Student: The target is a Uma2 family endonuclease from Cyanophyceae, and the binder is an antibody Fv.

Target sequence: MLLIEVADSTLLSDRQIKAQIYARADIADYWILDVNRREVLVFREPTPDGYRQLNTQPVNAAIAPLAFPNIPIPLTQLLLQSVG

Starting design: VH: DVQLQESGPSLVKPSQTLSLTCSVTGDSVSLSTWSWIRKFPGNRLEYMGYVASDGSTYYNPSLKSRISITRDTSKNQYYLDLNSVTTEDTATYYCANLNQGYWGQGTLVTVSA VL: DIVLTQSPATLSVTPGNSVSLSCRASQSVGLFLHWYQQKSHESPRLLIKAVSQLMSGIPSRFSGSGSGTDFTLSINSVETEDFGMYFCQQDFTEPYTFGGGTKLEIK

How does this design sit on the target?

Tutor: All structures and changes in binding here are predictions, not measurements. Numbering is sequential along each chain; binder residues carry HC for heavy chain or LC for light, and unprefixed residues are the target's.

The heavy chain meets a loop, where HC T33 and HC S53 hydrogen-bond to N36 and HC D27 forms a salt bridge with R38. The light chain covers strand residues L41 and Q53 to T56, pairs LC K49 with E39, and reaches helical residues L12, S13 and Q16.

Student: What does LC A50→S/LC D91→G do?

Tutor: LC A50 rests against L54, and LC D91 against L12. By the model, this mutant is less likely to bind than the start. It has no reliable pose, so I can only suggest that serine suits a leucine neighbour poorly, or that glycine loosens the binder's loop.

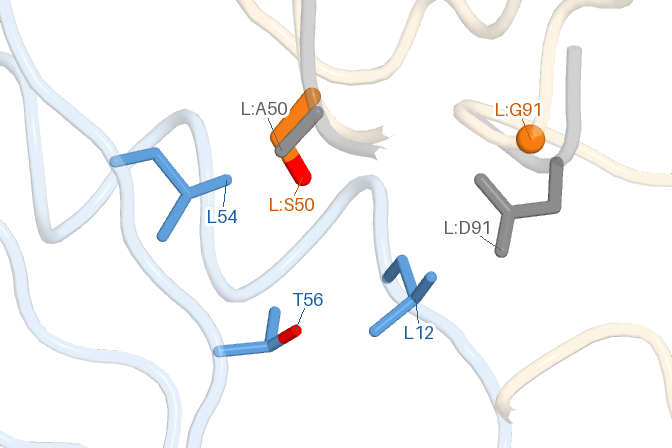
LC A50→S/LC D91→G with target L12, L54 and T56; old side chains are gray, new ones orange and target residues blue. Only one of the repeated predictions is pictured each time, with dashes for its possible hydrogen bonds; the description keeps to bonds found in a majority of the models.

Student: And LC A50→S/LC Q53→E?

Tutor: Beside the alanine's contact with L54, LC Q53 lies against N55 and T56, hydrogen-bonding to the latter's backbone and side chain. The model makes binding less likely and cannot place the mutant confidently. Glutamate lacks glutamine's hydrogen-bond donor, which may matter, although the serine shared with the previous mutant could also be responsible.

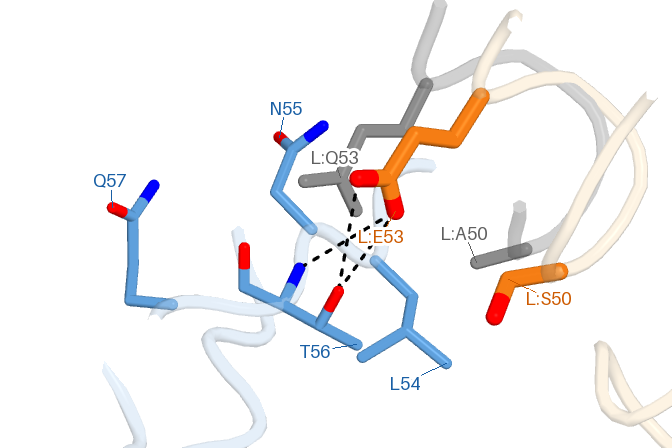
LC A50→S/LC Q53→E beside target L54, N55, T56 and Q57.

Student: What about LC F32→Y/LC A50→I?

Tutor: LC F32 sits among L12, L41 and L54, and LC A50 shares L54. This pair is predicted to be less likely to bind. The new contacts are uncertain, but an added hydroxyl or a bulky branched side chain might fit this leucine patch badly.

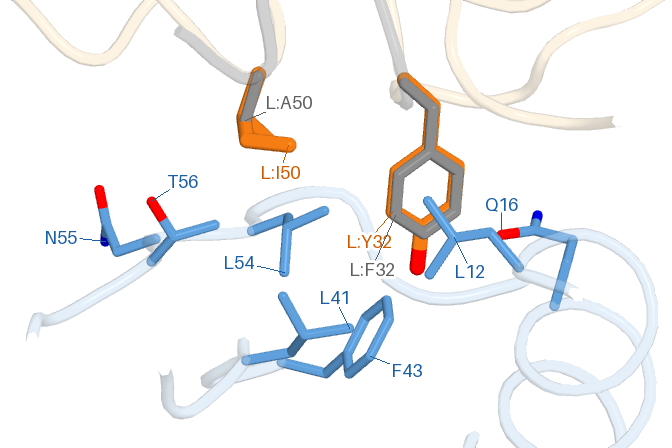
LC F32→Y/LC A50→I laid onto the earlier pose, near target L12, L41, F43 and L54.

Student: How does HC D54→L/LC K49→H fare?

Tutor: HC D54 only grazes N36, while the framework residue LC K49 forms the salt bridge with E39 and touches T56. Binding is less likely, by the model, with no dependable pose. Histidine is shorter than lysine and mostly uncharged, so losing that bridge is a plausible cost.

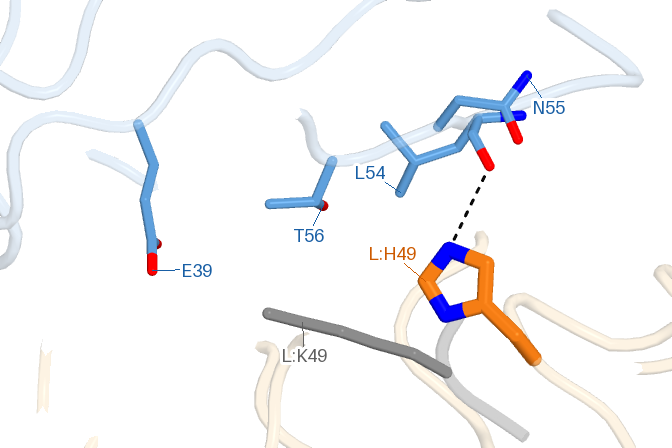
LC K49→H with target E39, L54, N55 and T56.

Student: What happens with HC L31→F/LC F92→W?

Tutor: HC L31 leans on R38. LC F92 touches S13 and Q16, and its backbone hydrogen-bonds to that of S13. The model finds the mutant about as likely to bind, so the start remains the running best.

The new rings keep contact with R38 and Q16, but the S13 bond goes. Elsewhere, LC F32 and LC D91 leave L12, while LC F32 gains R15 and HC S32 bonds to the R37 backbone. These gains and losses may cancel.

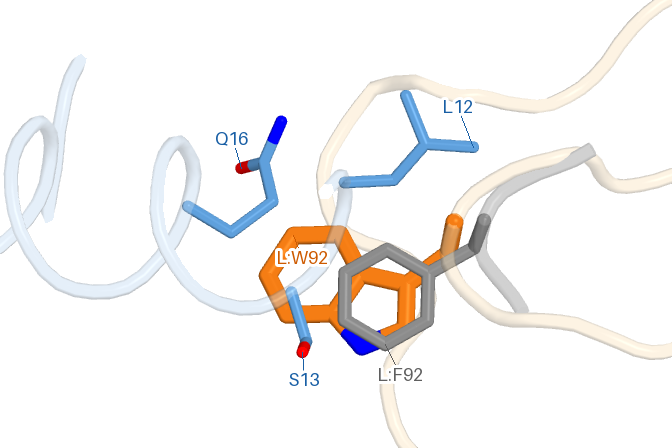
LC F92→W beside target L12, S13 and Q16.

Student: And LC L31→Q/LC Q53→S?

Tutor: LC L31 lies against target Q53 and L54, and LC Q53 holds N55 and T56. The mutant is far less likely to bind in the model, and its placement is unclear. Serine may be too short to keep the T56 hydrogen bonds, while glutamine gives up a hydrophobic contact on the same strand.

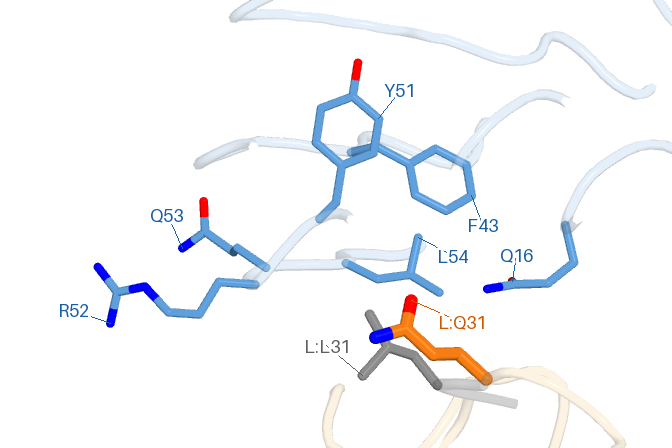
LC L31→Q near target Y51, R52, Q53 and L54.

Student: What comes of HC T33→D/LC F32→T?

Tutor: HC T33 hydrogen-bonds to the N36 backbone, and LC F32 covers the leucine patch. The model rates binding less likely. No trustworthy pose emerges, but aspartate cannot donate a hydrogen bond as threonine does, and threonine would cover much less of the patch than a ring.

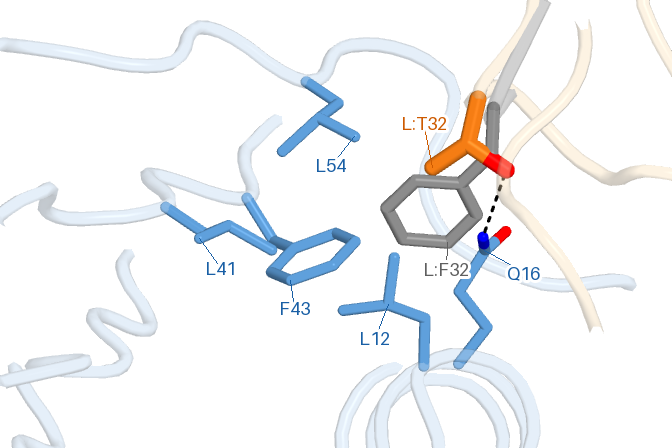
LC F32→T with target L12, Q16, L41, F43 and L54.

Student: How about LC F32→M/LC F92→L?

Tutor: These rings meet the leucine patch and the helix at S13 and Q16, respectively. Binding becomes far less likely, by the model, with no convincing pose. Both replacements are hydrophobic, which suggests that shape matters at one or both positions.

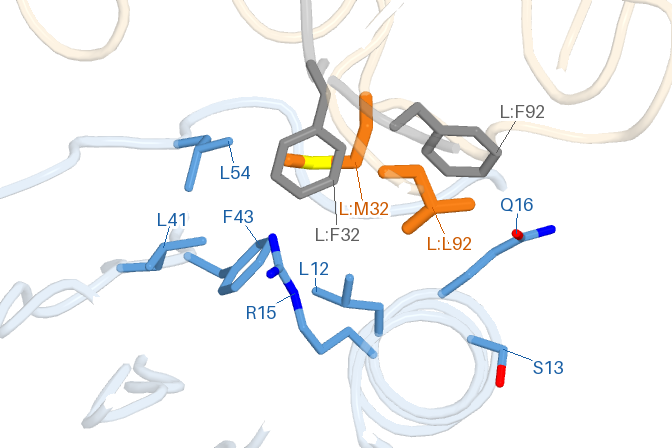
LC F32→M/LC F92→L near target L12, S13, Q16, L41 and L54.

Student: What does LC L31→R/LC F92→A do?

Tutor: The leucine touches target Q53 and L54, and the phenylalanine S13 and Q16. This mutant is more likely to bind, by the model, and becomes the running best, carrying both mutations forward.

LC R31 keeps the leucine's partners, adds R52 and hydrogen-bonds to its backbone. Arginine can lie along a strand and donate to a carbonyl at its tip, which may explain the fit. LC A92 only brushes the helix. Elsewhere, HC Y50 gains T10 and HC T33 gains R37, while LC F32 and LC D91 leave L12. Neither mutation can be credited alone.

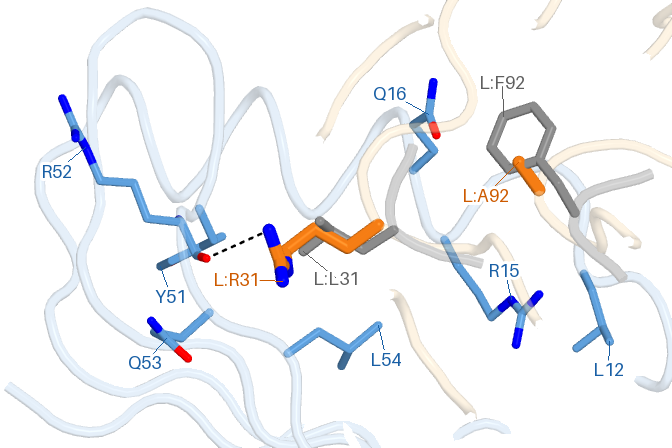
LC L31→R/LC F92→A with target R15, Q16, R52, Q53 and L54.

Student: And LC R31→W/LC F32→Y?

Tutor: LC R31 runs along R52 to L54, and LC F32 now touches R15, Q16, L41, F43 and L54. Against the running best, the model makes this mutant far less likely to bind.

The pose shifts. The tryptophan takes over much of the phenylalanine's site, while the tyrosine moves to L12 and R37 and hydrogen-bonds to R15 and D34. The R52 bond disappears, and HC D27 and HC L31 lose R38, probably outweighing the new contacts.

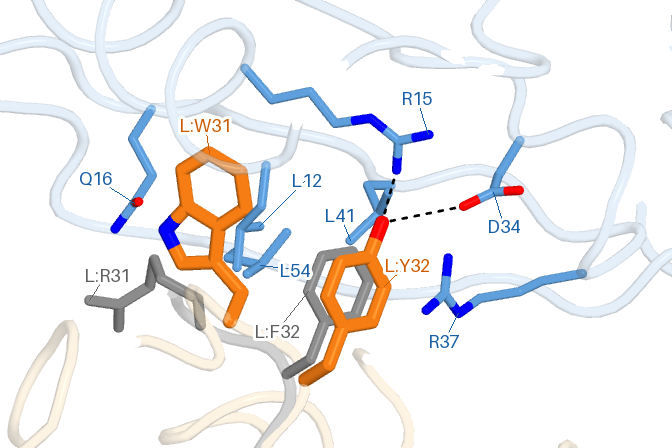
LC R31→W/LC F32→Y, with the old binder laid onto the new pose, near target L12, R15, D34, R37 and L54.

Student: What about HC L31→F/LC G30→V?

Tutor: HC L31 rests on R38 and bonds to it through its own backbone, while the LC G30 backbone bonds to Q16. Binding is predicted to be far less likely, and the pose is unresolved. HC L31→F appeared earlier in a neutral pair, so suspicion leans toward valine, which may not tolerate glycine's backbone shape. The backgrounds differ, however.

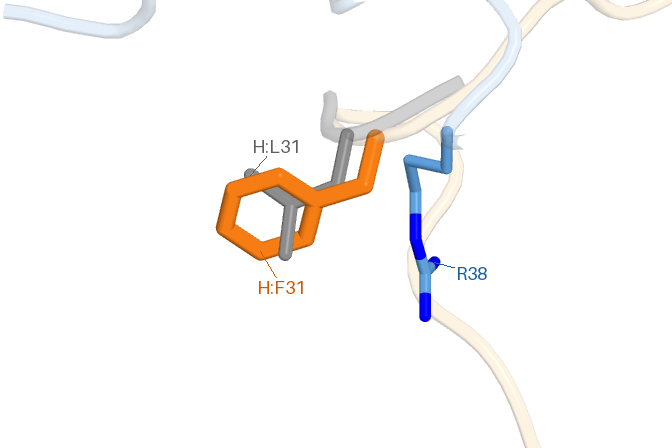
HC L31→F beside target R38.

Student: How does LC S28→L/LC Y96→D fare?

Tutor: The LC S28 backbone hydrogen-bonds to Q16, and LC Y96 to R37. The model finds this mutant more likely to bind, so both mutations join the running best.

LC L28 keeps the backbone bond, whereas LC D96 loses R37 and scarcely reaches L12. Some heavy-chain contacts with T10 and R37 also go. A negative charge might suit this arginine-rich site, but the contacts do not explain the gain.

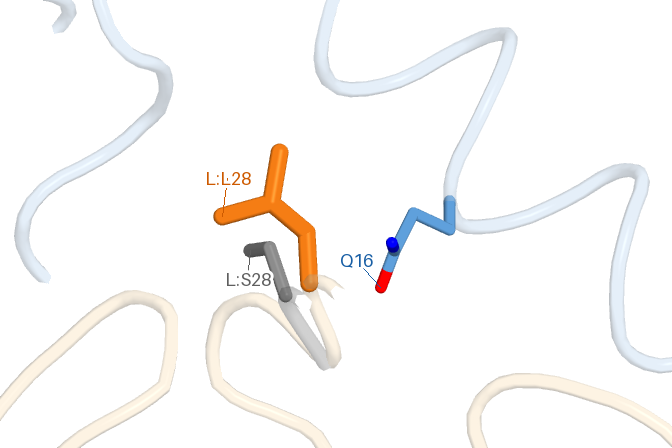
LC S28→L beside target Q16.

Student: What happens with HC S53→N/LC E94→S?

Tutor: HC S53 hydrogen-bonds to N36. LC E94 lies against L11 and L12 and bonds to the L12 backbone. By the model, the mutant is far less likely to bind.

The asparagine touches N36 without that hydrogen bond, and the serine merely skims S13. HC Y50 and HC D54 lose their bonds to T10 and N36. New links from LC D91 to R37 and LC A92 to R15 apparently cannot compensate, suggesting that side-chain reach matters here.

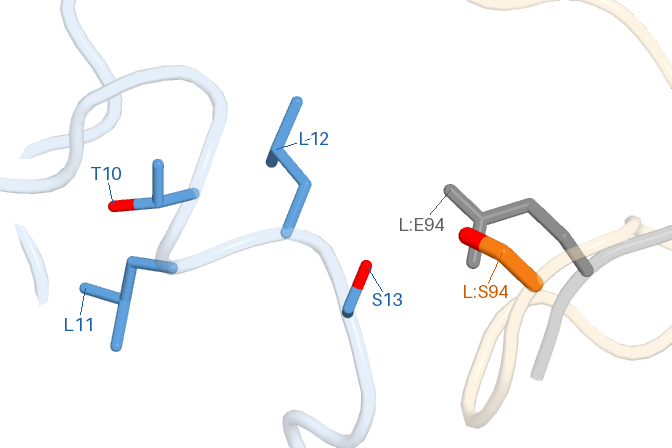
LC E94→S with target T10, L11, L12 and S13.

Student: And HC N99→W/LC F32→Y?

Tutor: HC N99 touches R37 and E39, and LC F32 spans the helix and strands. The mutant comes out far less likely to bind in the model.

Locally it looks well connected: tryptophan adds L41, T56 and a hydrogen bond to E39, while tyrosine bonds to R15 and keeps most of the ring's contacts. Yet HC T33, HC A52 and HC D54 each lose a contact with N36. The extra bulk may pry the heavy chain from that loop.

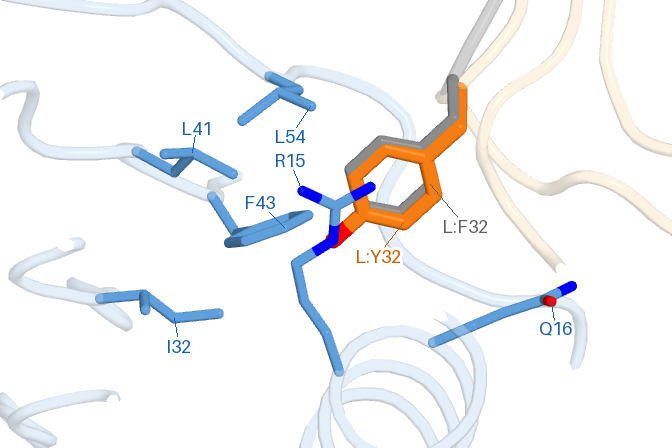
LC F32→Y among target R15, Q16, L41, F43 and L54.

Student: What does HC T33→S/LC A92→F do?

Tutor: HC T33 bonds to the N36 backbone through both its backbone and side chain, while LC A92 hardly meets the helix. The model judges binding far less likely.

Serine keeps only the backbone-to-backbone bond, and the restored phenylalanine touches Q16. HC L31 loses R38 and HC D54 its N36 bond, though neighbours pick up contacts with both. Threonine's methyl may orient its hydroxyl, or the ring may no longer suit this pose.

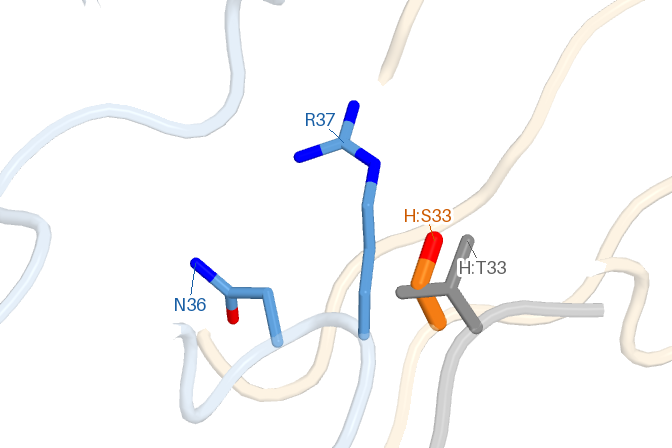
HC T33→S beside target N36 and R37.

Student: How about HC L31→E/LC F32→I?

Tutor: HC L31 holds R38, and LC F32 sits among R15, Q16, L41, F43 and L54. This mutant is far less likely to bind, by the model, and cannot be placed reliably. Glutamate could in principle pair with R38, but isoleucine probably cannot replace the ring's broad, flat surface.

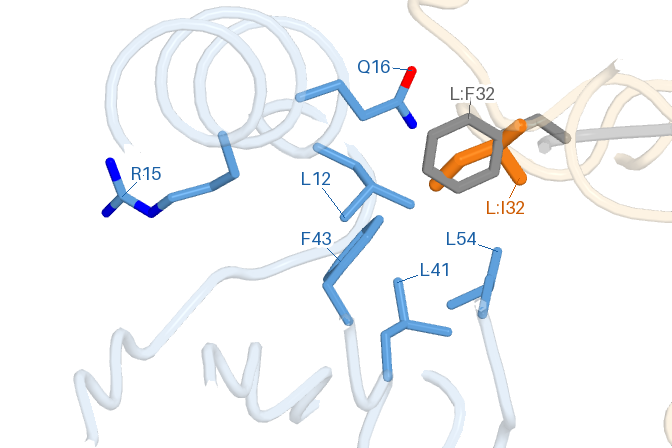
LC F32→I near target R15, Q16, L41, F43 and L54.

Student: Which design is best overall?

Tutor: It is the start with LC S28→L/LC L31→R/LC F92→A/LC Y96→D. By the model it is far more likely to bind than the start, and its predicted interface is moderately confident.

Final design: VH: DVQLQESGPSLVKPSQTLSLTCSVTGDSVSLSTWSWIRKFPGNRLEYMGYVASDGSTYYNPSLKSRISITRDTSKNQYYLDLNSVTTEDTATYYCANLNQGYWGQGTLVTVSA VL: DIVLTQSPATLSVTPGNSVSLSCRASQLVGRFLHWYQQKSHESPRLLIKAVSQLMSGIPSRFSGSGSGTDFTLSINSVETEDFGMYFCQQDATEPDTFGGGTKLEIK

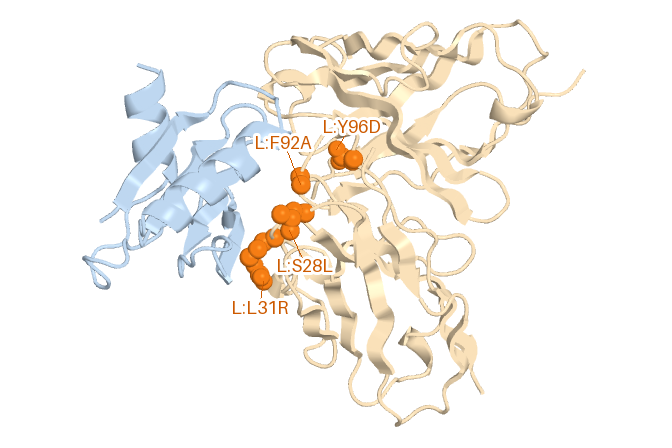
The final complex, with the target pale blue, the binder pale orange and side chains that differ from the start as orange spheres.

Student: What does this target want from a binder?

Tutor: Every mutant pairs two mutations, so single-position preferences are inferences. On the strands, the predictions favor phenylalanine at LC 32 over L41, F43 and L54, with a small alanine at LC 50. Around them they favor long polar side chains: LC R31 for the R52 backbone, LC Q53 for T56 and a positive LC K49 for E39.

At the loop, they favor the small hydroxyl residues HC T33 and HC S53 against N36, with HC D27 and HC L31 holding R38. Toward the helix, they favor glutamate's reach at LC 94, alanine at LC 92 alongside LC R31, and LC L28 together with LC D96.

The predictions argue against replacing LC F32 or LC G30, shortening the hydrogen-bonding side chains, or adding bulk that gains local contacts while loosening the hold on N36 and R38.